Biochemist: An arginine in a loop, flanked by serine and proline, stands out at this site on the Puppervirus helix-turn-helix DNA binding domain protein.

The target sequence is MTPPRARTTDPETSHFAAPDNPTRLAQRLALLRAYRGSSRPLCDADAAARAGLTSEDGAWKRCSDLRAEGLVEFVLDSHGHALKVGGPRGRLVRISRITAAGRAYLRGR

The starting nanobody is QVQLVESGGGLVQAGDSLRVSCAGSGFTFSSYVMGWFRQAPGKEREFVASIYVDGFTIYADSVRGRFTISRDNAESMMYLQMNSLKPEDTAVYYCAAASQTSPAGPNAEEYDYWGQGTQVTVSS

Modelled complex:
Amino acid sequence: MTPPRARTTDPETSHFAAPDNPTRLAQRLALLRAYRGSSRPLCDADAAARAGLTSEDGAWKRCSDLRAEGLVEFVLDSHGHALKVGGPRGRLVRISRITAAGRAYLRGR
Amino acid sequence: QVQLVESGGGLVQAGDSLRVSCAGSGFTFSSYVMGWFRQAPGKEREFVASIYVDGFTIYADSVRGRFTISRDNAESMMYLQMNSLKPEDTAVYYCAAASQTSPAGPNAEEYDYWGQGTQVTVSS
Repeated sequence: MTPPRARTTDPETSHFAAPDNPTRLAQRLALLRAYRGSSRPLCDADAAARAGLTSEDGAWKRCSDLRAEGLVEFVLDSHGHALKVGGPRGRLVRISRITAAGRAYLRGR
Repeated sequence: QVQLVESGGGLVQAGDSLRVSCAGSGFTFSSYVMGWFRQAPGKEREFVASIYVDGFTIYADSVRGRFTISRDNAESMMYLQMNSLKPEDTAVYYCAAASQTSPAGPNAEEYDYWGQGTQVTVSS
């Protein structure tokens, strides 16, 4: 299953230039640190759990935002499609990892 | 010096099982993402499976459910158990290792060290 609503319901969160508020910035940093600290790619649910975020925090939107900004990326198969693995609820899920840009972003913090 | 040596290849019939092995030396085996790739004549090398340092595994769609990757860090060994073999599984199977801080995915370019390969042939 794909993350719930890759599209945001808030136009400001879908805009590239939309400014981060303090809560959203903290969530993004927590997620990036979760990806950086992992020895393996993570699905959105596992990244959220490691970051201490719940579904009420909109963690899936934050993971989608990080991918749109190039700080995190899907792991792709040899055909260029997002690789799927067994997820926490027995469904196939996509997995992501931190990019070089994401690591550089964290070094500034 | 890093060395990866595959073994266990051979000729089998469709439907059979076969286990190939990879012995690693010259590096801290338990700190590497290990992978299996394969290459059939006239085709590009393709991803088969990887196993991460914590035991997490990923598989190509074509082998999921039939192949099982595993590792024994104490013996510096990685294995690929191949069940329900099909003629299209015929290939040279390569062991690969990645030391990157970003976890390696299914791209061969992400792996730093390679073995010489072991031939698996599945006849119909």

How do they meet?

Structural biologist: No binder here has been made or assayed; all structures and binding effects are predictions. Numbering is sequential along each chain, without an antibody scheme. That arginine is the target's Arg40, which faces the nanobody's CDR2 along with Pro41 and a hydrophobic strand surface. CDR3 reaches the target's Arg97 and Arg103. The starting design is our reference until a variant scores above it.

Biochemist: What does swapping the binder's glutamate 110 to aspartate do?

Structural biologist: Predicted binding is greatly reduced. Glu110, in CDR3, forms a salt bridge with the target's Arg97, but so does the shorter aspartate, so the contacts leave the loss unexplained.

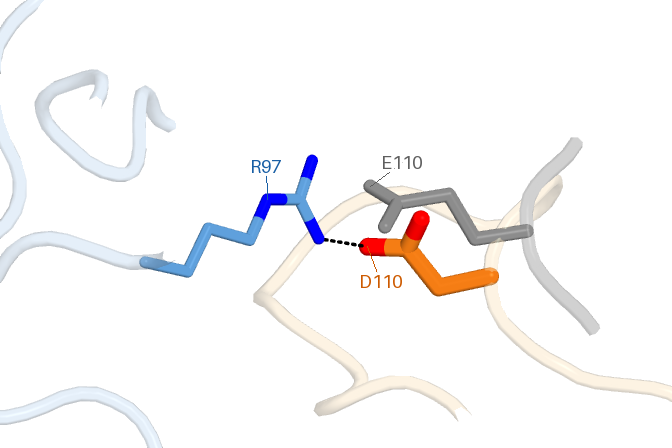
Glutamate 110 to aspartate beside Arg97, with the old side chain gray, the new one orange and target residues blue. These views use one predicted model apiece and draw its polar contacts as dashes; the discussion ignores those that don't recur across predictions.

Biochemist: And phenylalanine 56 to aspartate?

Structural biologist: Predicted affinity decreases sharply. This CDR2 ring lies against the target's Arg40, Val85 and Ile95, and the variant cannot be placed reliably. A small, charged group probably suits that largely nonpolar surface poorly.

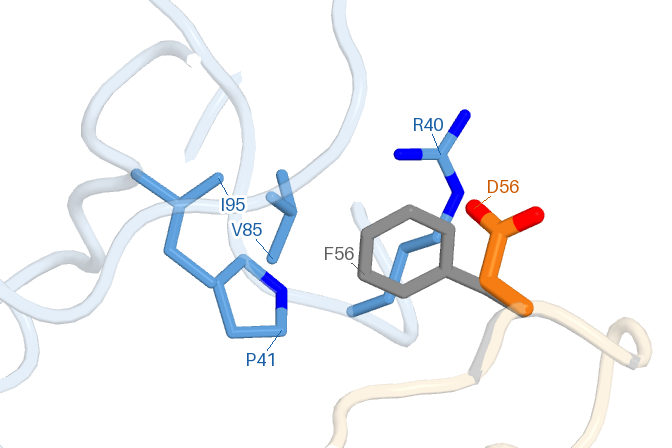
Phenylalanine 56 to aspartate, overlaid on the reference pose near target Arg40, Val85 and Ile95.

Biochemist: Suppose we combine tyrosine 52 to leucine, aspartate 54 to asparagine, phenylalanine 56 to leucine and serine 102 to tyrosine?

Structural biologist: That is far inferior by the score, with no dependable pose. It alters the CDR2 residues surrounding the target's Arg40 and removes the serine that hydrogen-bonds to its Arg103, so no single swap can be blamed.

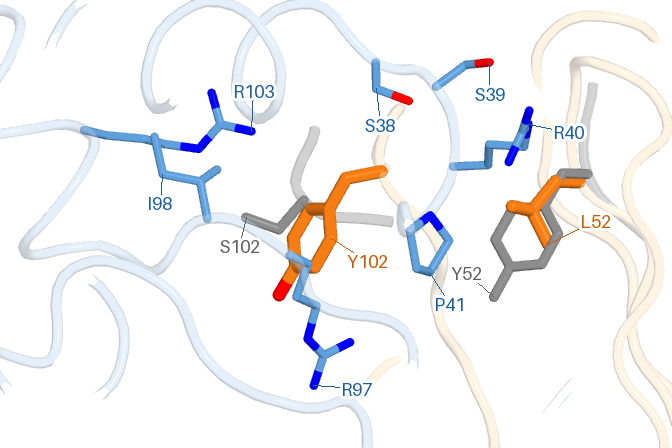
Serine 102 to tyrosine and tyrosine 52 to leucine, overlaid on the reference pose near target Arg40, Pro41 and Arg103.

Biochemist: What about aspartate 54 to phenylalanine?

Structural biologist: It is predicted to be strongly deleterious. Asp54 pairs with the positive charge of the target's Arg40. Phenylalanine cannot form that salt bridge, which may be why the variant's position becomes uncertain.

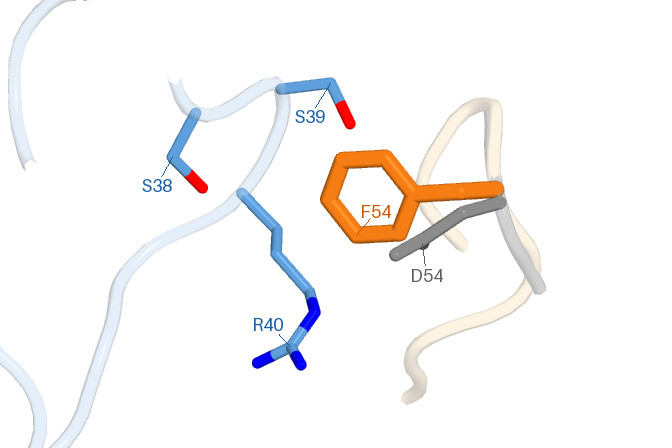
Aspartate 54 to phenylalanine, overlaid on the reference pose near target Ser39 and Arg40.

Biochemist: Take valine 33 to threonine, valine 53 to threonine, proline 103 to threonine and glutamate 110 to aspartate.

Structural biologist: The variant scores below the reference. Thr33, in CDR1, grazes the target's Ser39, and Thr53 gains a hydrogen bond to it. However, Thr103 rests only on Arg97, giving up the proline's packing on Ser39, Arg40 and Pro41 and its backbone hydrogen bond, while Asp110 hardly reaches Arg97. Those losses may outweigh the gain.

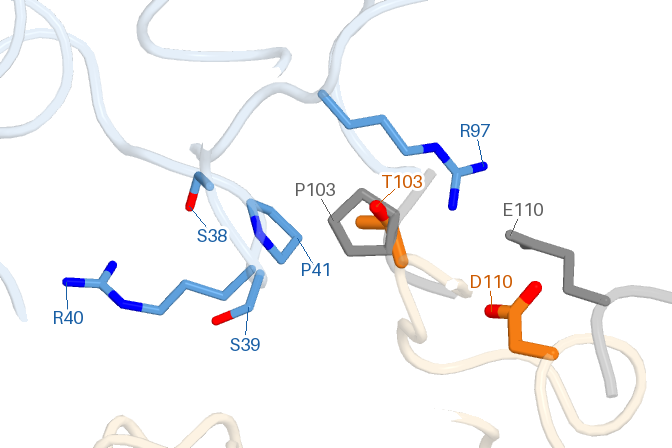
Proline 103 to threonine and glutamate 110 to aspartate beside target Ser39, Arg40, Pro41 and Arg97.

Biochemist: How does tyrosine 52 to leucine fare alone?

Structural biologist: Predicted affinity decreases steeply, and no trustworthy pose emerges. Tyr52 rests on the target's Arg40 and Pro41. Flat aromatic rings pack well against arginine and proline, and branched leucine is presumably a poor substitute.

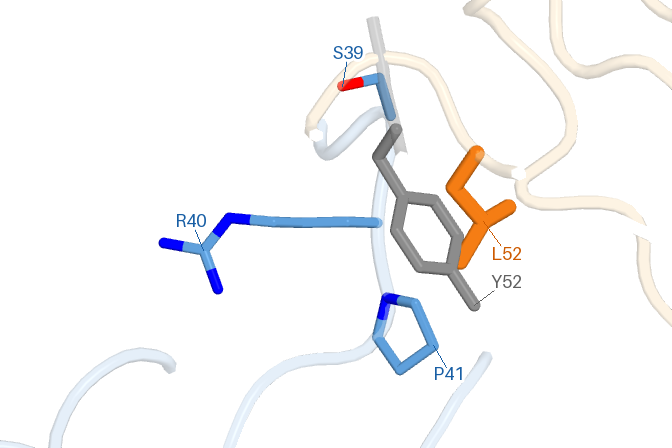
Tyrosine 52 to leucine beside target Arg40 and Pro41.

Biochemist: And tyrosine 52 to glutamate, glycine 105 to leucine, proline 106 to alanine and glutamate 110 to aspartate?

Structural biologist: Together they score far below the reference, leaving the complex ill-defined. The Tyr52 ring goes, and CDR3 changes where it passes the target's Val75, Leu76 and Arg97. The individual effects cannot be separated.

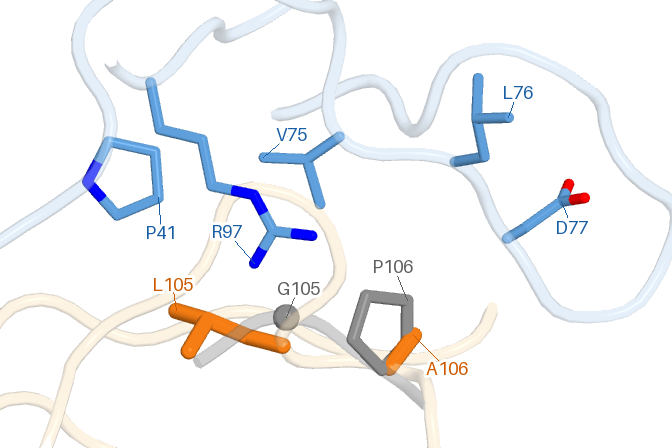
Proline 106 to alanine and glycine 105 to leucine, overlaid on the reference pose near target Val75, Leu76 and Arg97.

Biochemist: What happens with proline 106 to lysine?

Structural biologist: Predicted binding is much reduced, without a credible pose. Pro106 sits against the target's Val75 and Leu76, and a long, charged side chain may be hard to accommodate beside these hydrophobic residues.

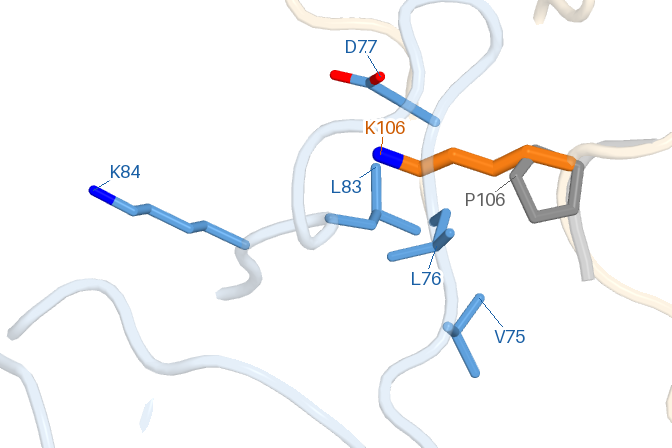
Proline 106 to lysine, overlaid on the reference pose near target Val75 and Leu76.

Biochemist: Consider valine 53 to proline, phenylalanine 56 to histidine, tyrosine 59 to arginine and glycine 105 to tyrosine.

Structural biologist: The set is predicted to be highly deleterious, and its placement is unclear. Val53, Tyr59 and Gly105 only brush the target, but proline could distort CDR2, and histidine offers a more polar ring to the target's Val85 and Ile95. Either might contribute.

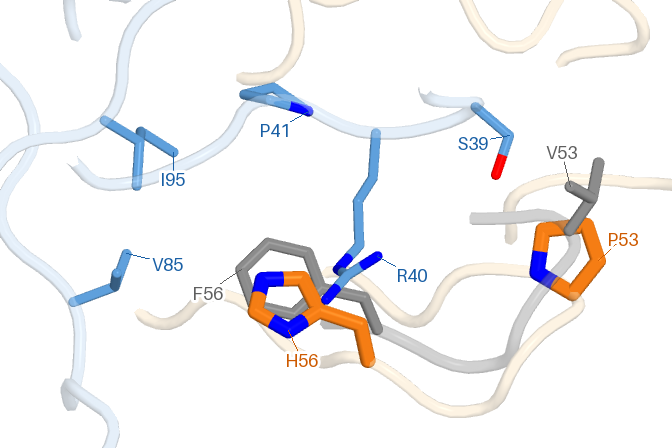
Phenylalanine 56 to histidine and valine 53 to proline beside target Ser39, Arg40, Val85 and Ile95.

Biochemist: What of tyrosine 52 to phenylalanine, threonine 101 to valine, proline 106 to arginine and glutamate 110 to threonine?

Structural biologist: That variant is markedly inferior by the score and has no reliable model. Phe52 keeps a ring, but the charge paired with the target's Arg97 disappears and position 106 becomes long and positive. Thr101 bonds to the target's Arg103 through its backbone, which valine could in principle preserve.

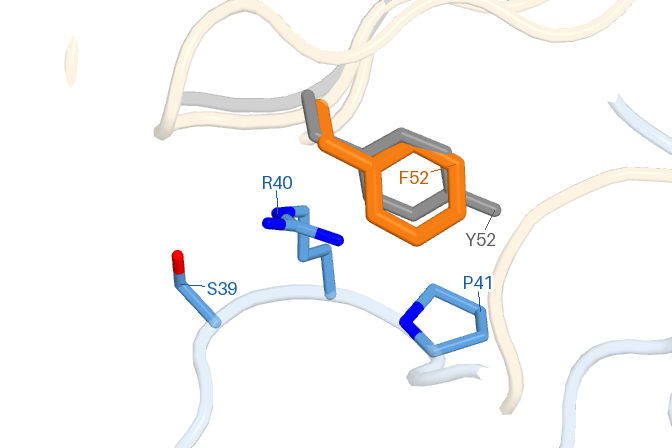
Tyrosine 52 to phenylalanine, overlaid on the reference pose near target Arg40 and Pro41.

Biochemist: And just serine 102 to isoleucine?

Structural biologist: Predicted binding is essentially unchanged, so the reference stays. The serine's hydrogen bond to the target's Arg103 gives way to light contact with Arg97, Ile98 and Arg103. That bond appears dispensable.

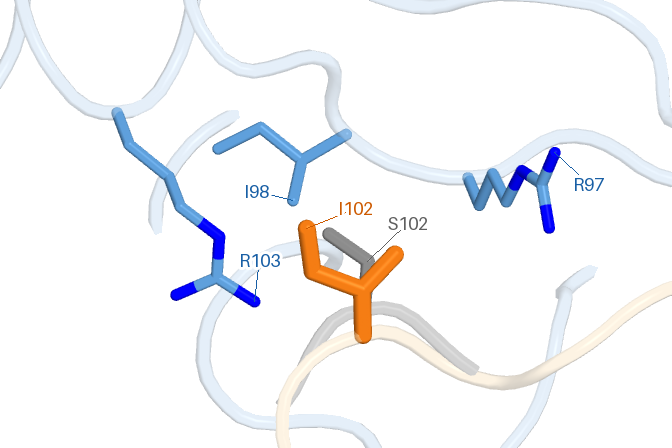
Serine 102 to isoleucine beside target Arg97, Ile98 and Arg103.

Biochemist: How about tyrosine 52 to isoleucine, tyrosine 59 to histidine, threonine 101 to isoleucine and proline 106 to serine?

Structural biologist: Predicted affinity decreases greatly, and the pose is unresolved. Losing the ring against the target's Arg40 and Pro41 could suffice, judging from leucine at 52, though the other swaps may also matter.

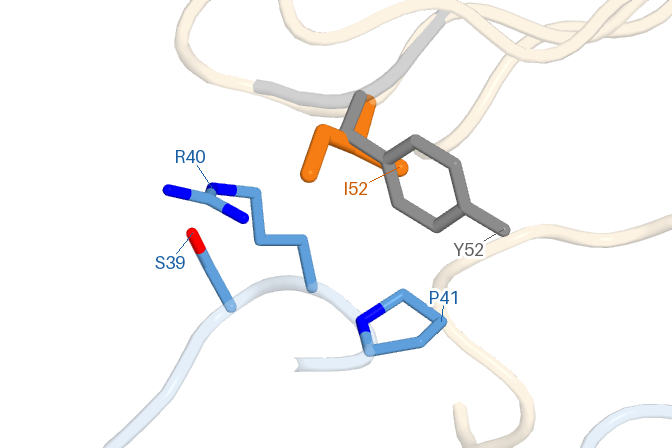
Tyrosine 52 to isoleucine, overlaid on the reference pose near target Arg40 and Pro41.

Biochemist: Now valine 53 to threonine, serine 102 to isoleucine, proline 103 to threonine and alanine 104 to proline?

Structural biologist: Predicted binding is improved, and this becomes the reference, carrying all four swaps. Thr53 hydrogen-bonds to the target's Ser39. Thr103 adds a hydrogen bond to the backbone of Ser38, packs against Arg40, Pro41 and Arg97, and retains its own backbone bond to Arg97. Ile102 and Pro104 touch only lightly, though proline may stiffen CDR3. Both threonines also appear in an earlier, lower-scoring variant, so context seems important and the credit belongs to the set.

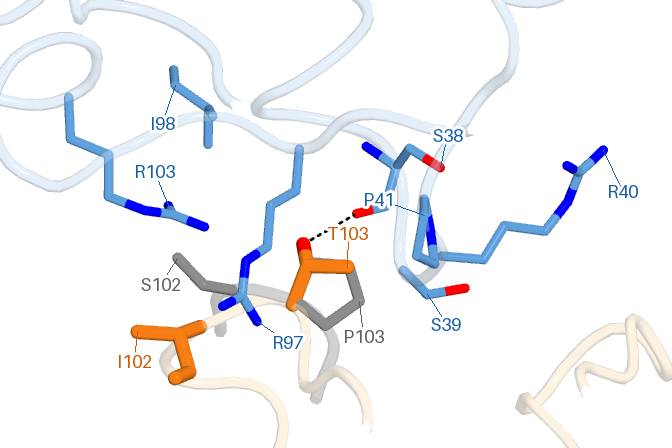
Proline 103 to threonine and serine 102 to isoleucine beside target Ser38, Arg40, Pro41, Arg97 and Arg103.

Biochemist: From there, tyrosine 52 to phenylalanine, phenylalanine 56 to valine, threonine 103 to serine and proline 106 to tyrosine?

Structural biologist: This scores far below the new reference and yields no convincing complex. Side chains shrink at 56 and 103, both against the target's Arg40, while bulk arrives beside its Val75 and Leu76. Which matters most is unclear.

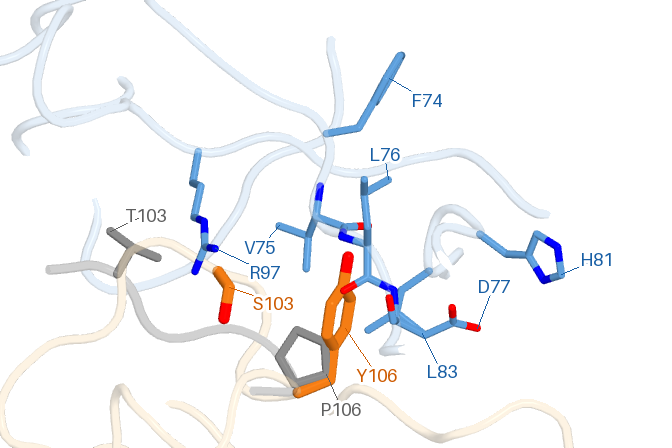
Threonine 103 to serine and proline 106 to tyrosine, overlaid on the reference pose near target Val75, Leu76 and Arg97.

Biochemist: What does proline 106 to alanine do by itself?

Structural biologist: Predicted affinity increases, and Ala106 joins the reference. Where proline presses on the target's Val75 and Leu76, alanine merely skims them, along with Asp77 and Leu83. The gains lie elsewhere: framework Phe47 now meets the target's Leu83, Ile58 meets Ile95, and framework Arg64 meets Leu92, although Thr53 loses its bond to Ser39. The smaller residue may let the nanobody settle against the strands.

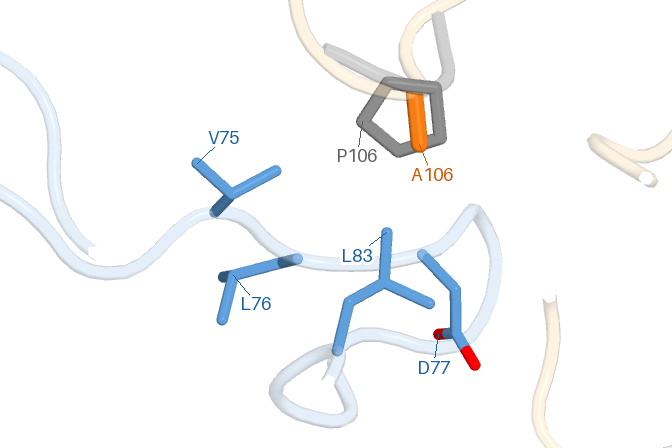
Proline 106 to alanine beside target Val75, Leu76, Asp77 and Leu83.

Biochemist: And tyrosine 52 to alanine, phenylalanine 56 to leucine, threonine 57 to methionine and isoleucine 102 to proline?

Structural biologist: The combination is predicted to be severely deleterious, with no settled pose. Both rings that flank the target's Arg40 are gone, a plausible cause, though the swaps near its Val85 and Arg103 are not isolated here.

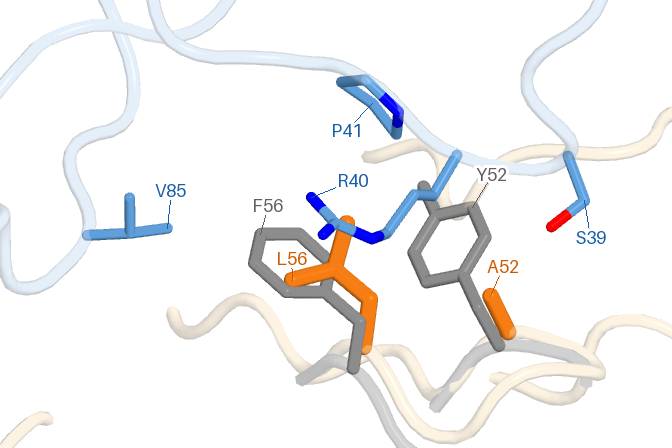
Phenylalanine 56 to leucine and tyrosine 52 to alanine, overlaid on the reference pose near target Arg40, Pro41 and Val85.

Biochemist: What about alanine 106 to tyrosine?

Structural biologist: It is far inferior by the score. Tyrosine packs against the target's Asp77, Ser78 and Leu83, and Thr53 regains its hydrogen bond. But Phe47 leaves Leu83, and Ile58 shifts onto that leucine from Val85 and Ile95. The large ring seems to make its contacts at the expense of better ones.

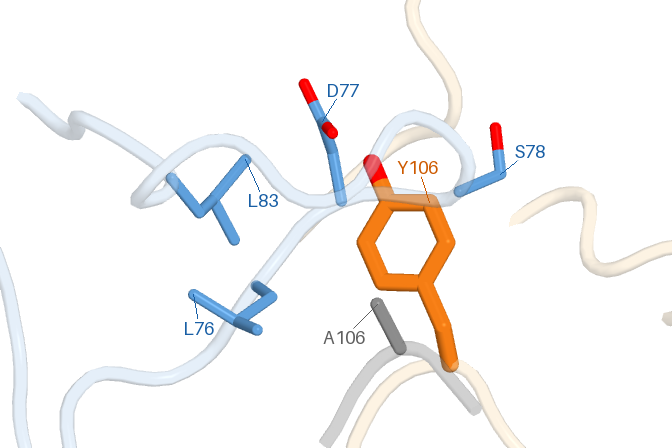
Alanine 106 to tyrosine beside target Asp77, Ser78 and Leu83.

Biochemist: And isoleucine 102 to proline?

Structural biologist: That is predicted to be about neutral, and the reference keeps isoleucine. Packing on the target's Arg103 fades to a light touch, and Thr103 loses its packing on Arg97, apparently at little cost.

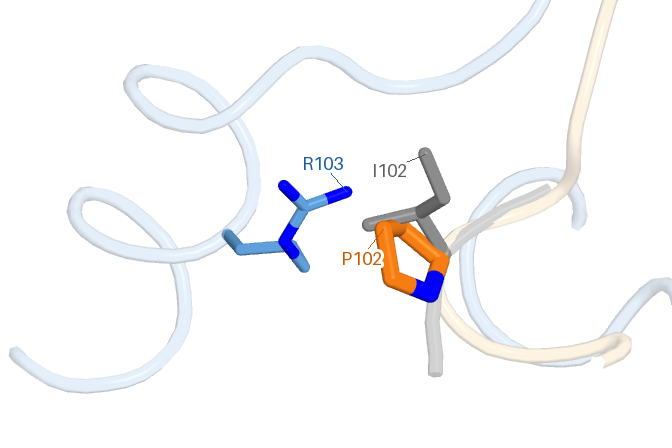
Isoleucine 102 to proline beside target Arg103.

Biochemist: How does phenylalanine 56 to leucine compare?

Structural biologist: Predicted binding is reduced. Leucine still contacts the target's Arg40 and Val85, and Asp54 gains packing on Arg40, so the contacts alone do not explain it. The broader aromatic face may fit better.

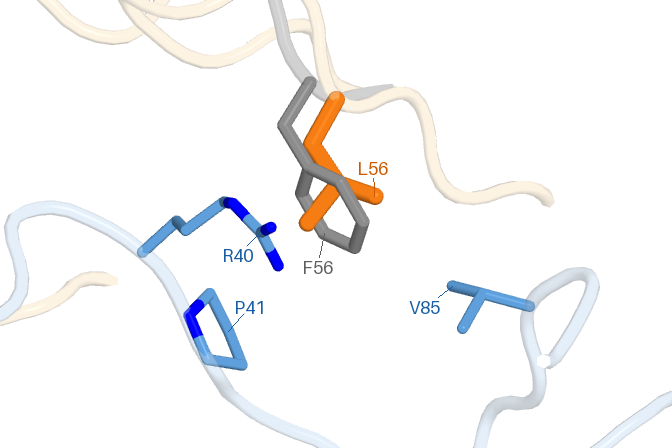
Phenylalanine 56 to leucine beside target Arg40, Pro41 and Val85.

Biochemist: Which design is best overall?

Structural biologist: The one carrying Thr53, Ile102, Thr103, Pro104 and Ala106. It scores far above the start, and its interface is predicted with confidence.

Its sequence is QVQLVESGGGLVQAGDSLRVSCAGSGFTFSSYVMGWFRQAPGKEREFVASIYTDGFTIYADSVRGRFTISRDNAESMMYLQMNSLKPEDTAVYYCAAASQTITPGANAEEYDYWGQGTQVTVSS

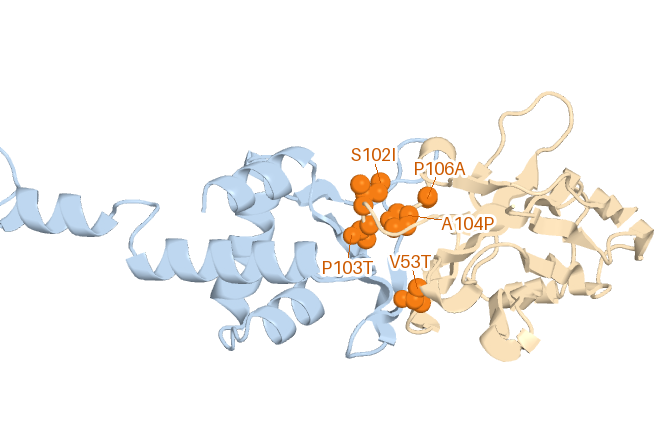
The final complex, with the target pale blue, the binder pale orange and side chains that differ from the start as orange spheres.

Biochemist: So what does this target want from a binder?

Structural biologist: The predictions favor enclosing its Arg40 and Pro41 with tyrosine at binder position 52, aspartate at 54 and phenylalanine at 56. Its Arg97 suits glutamate at 110. Threonine at 103, alongside its companion swaps, links the Ser38 backbone to Arg97. The target's Leu83, Val85, Leu92 and Ile95 offer nonpolar packing to the binder's Phe47, Phe56, Ile58 and Arg64, seemingly helped by a small alanine at 106. Position 102 is tolerant, accepting serine, isoleucine or proline.

The predictions argue against giving up the rings at 52 and 56, removing the charge at 54, shortening the acid at 110, or putting a long or bulky side chain at 106.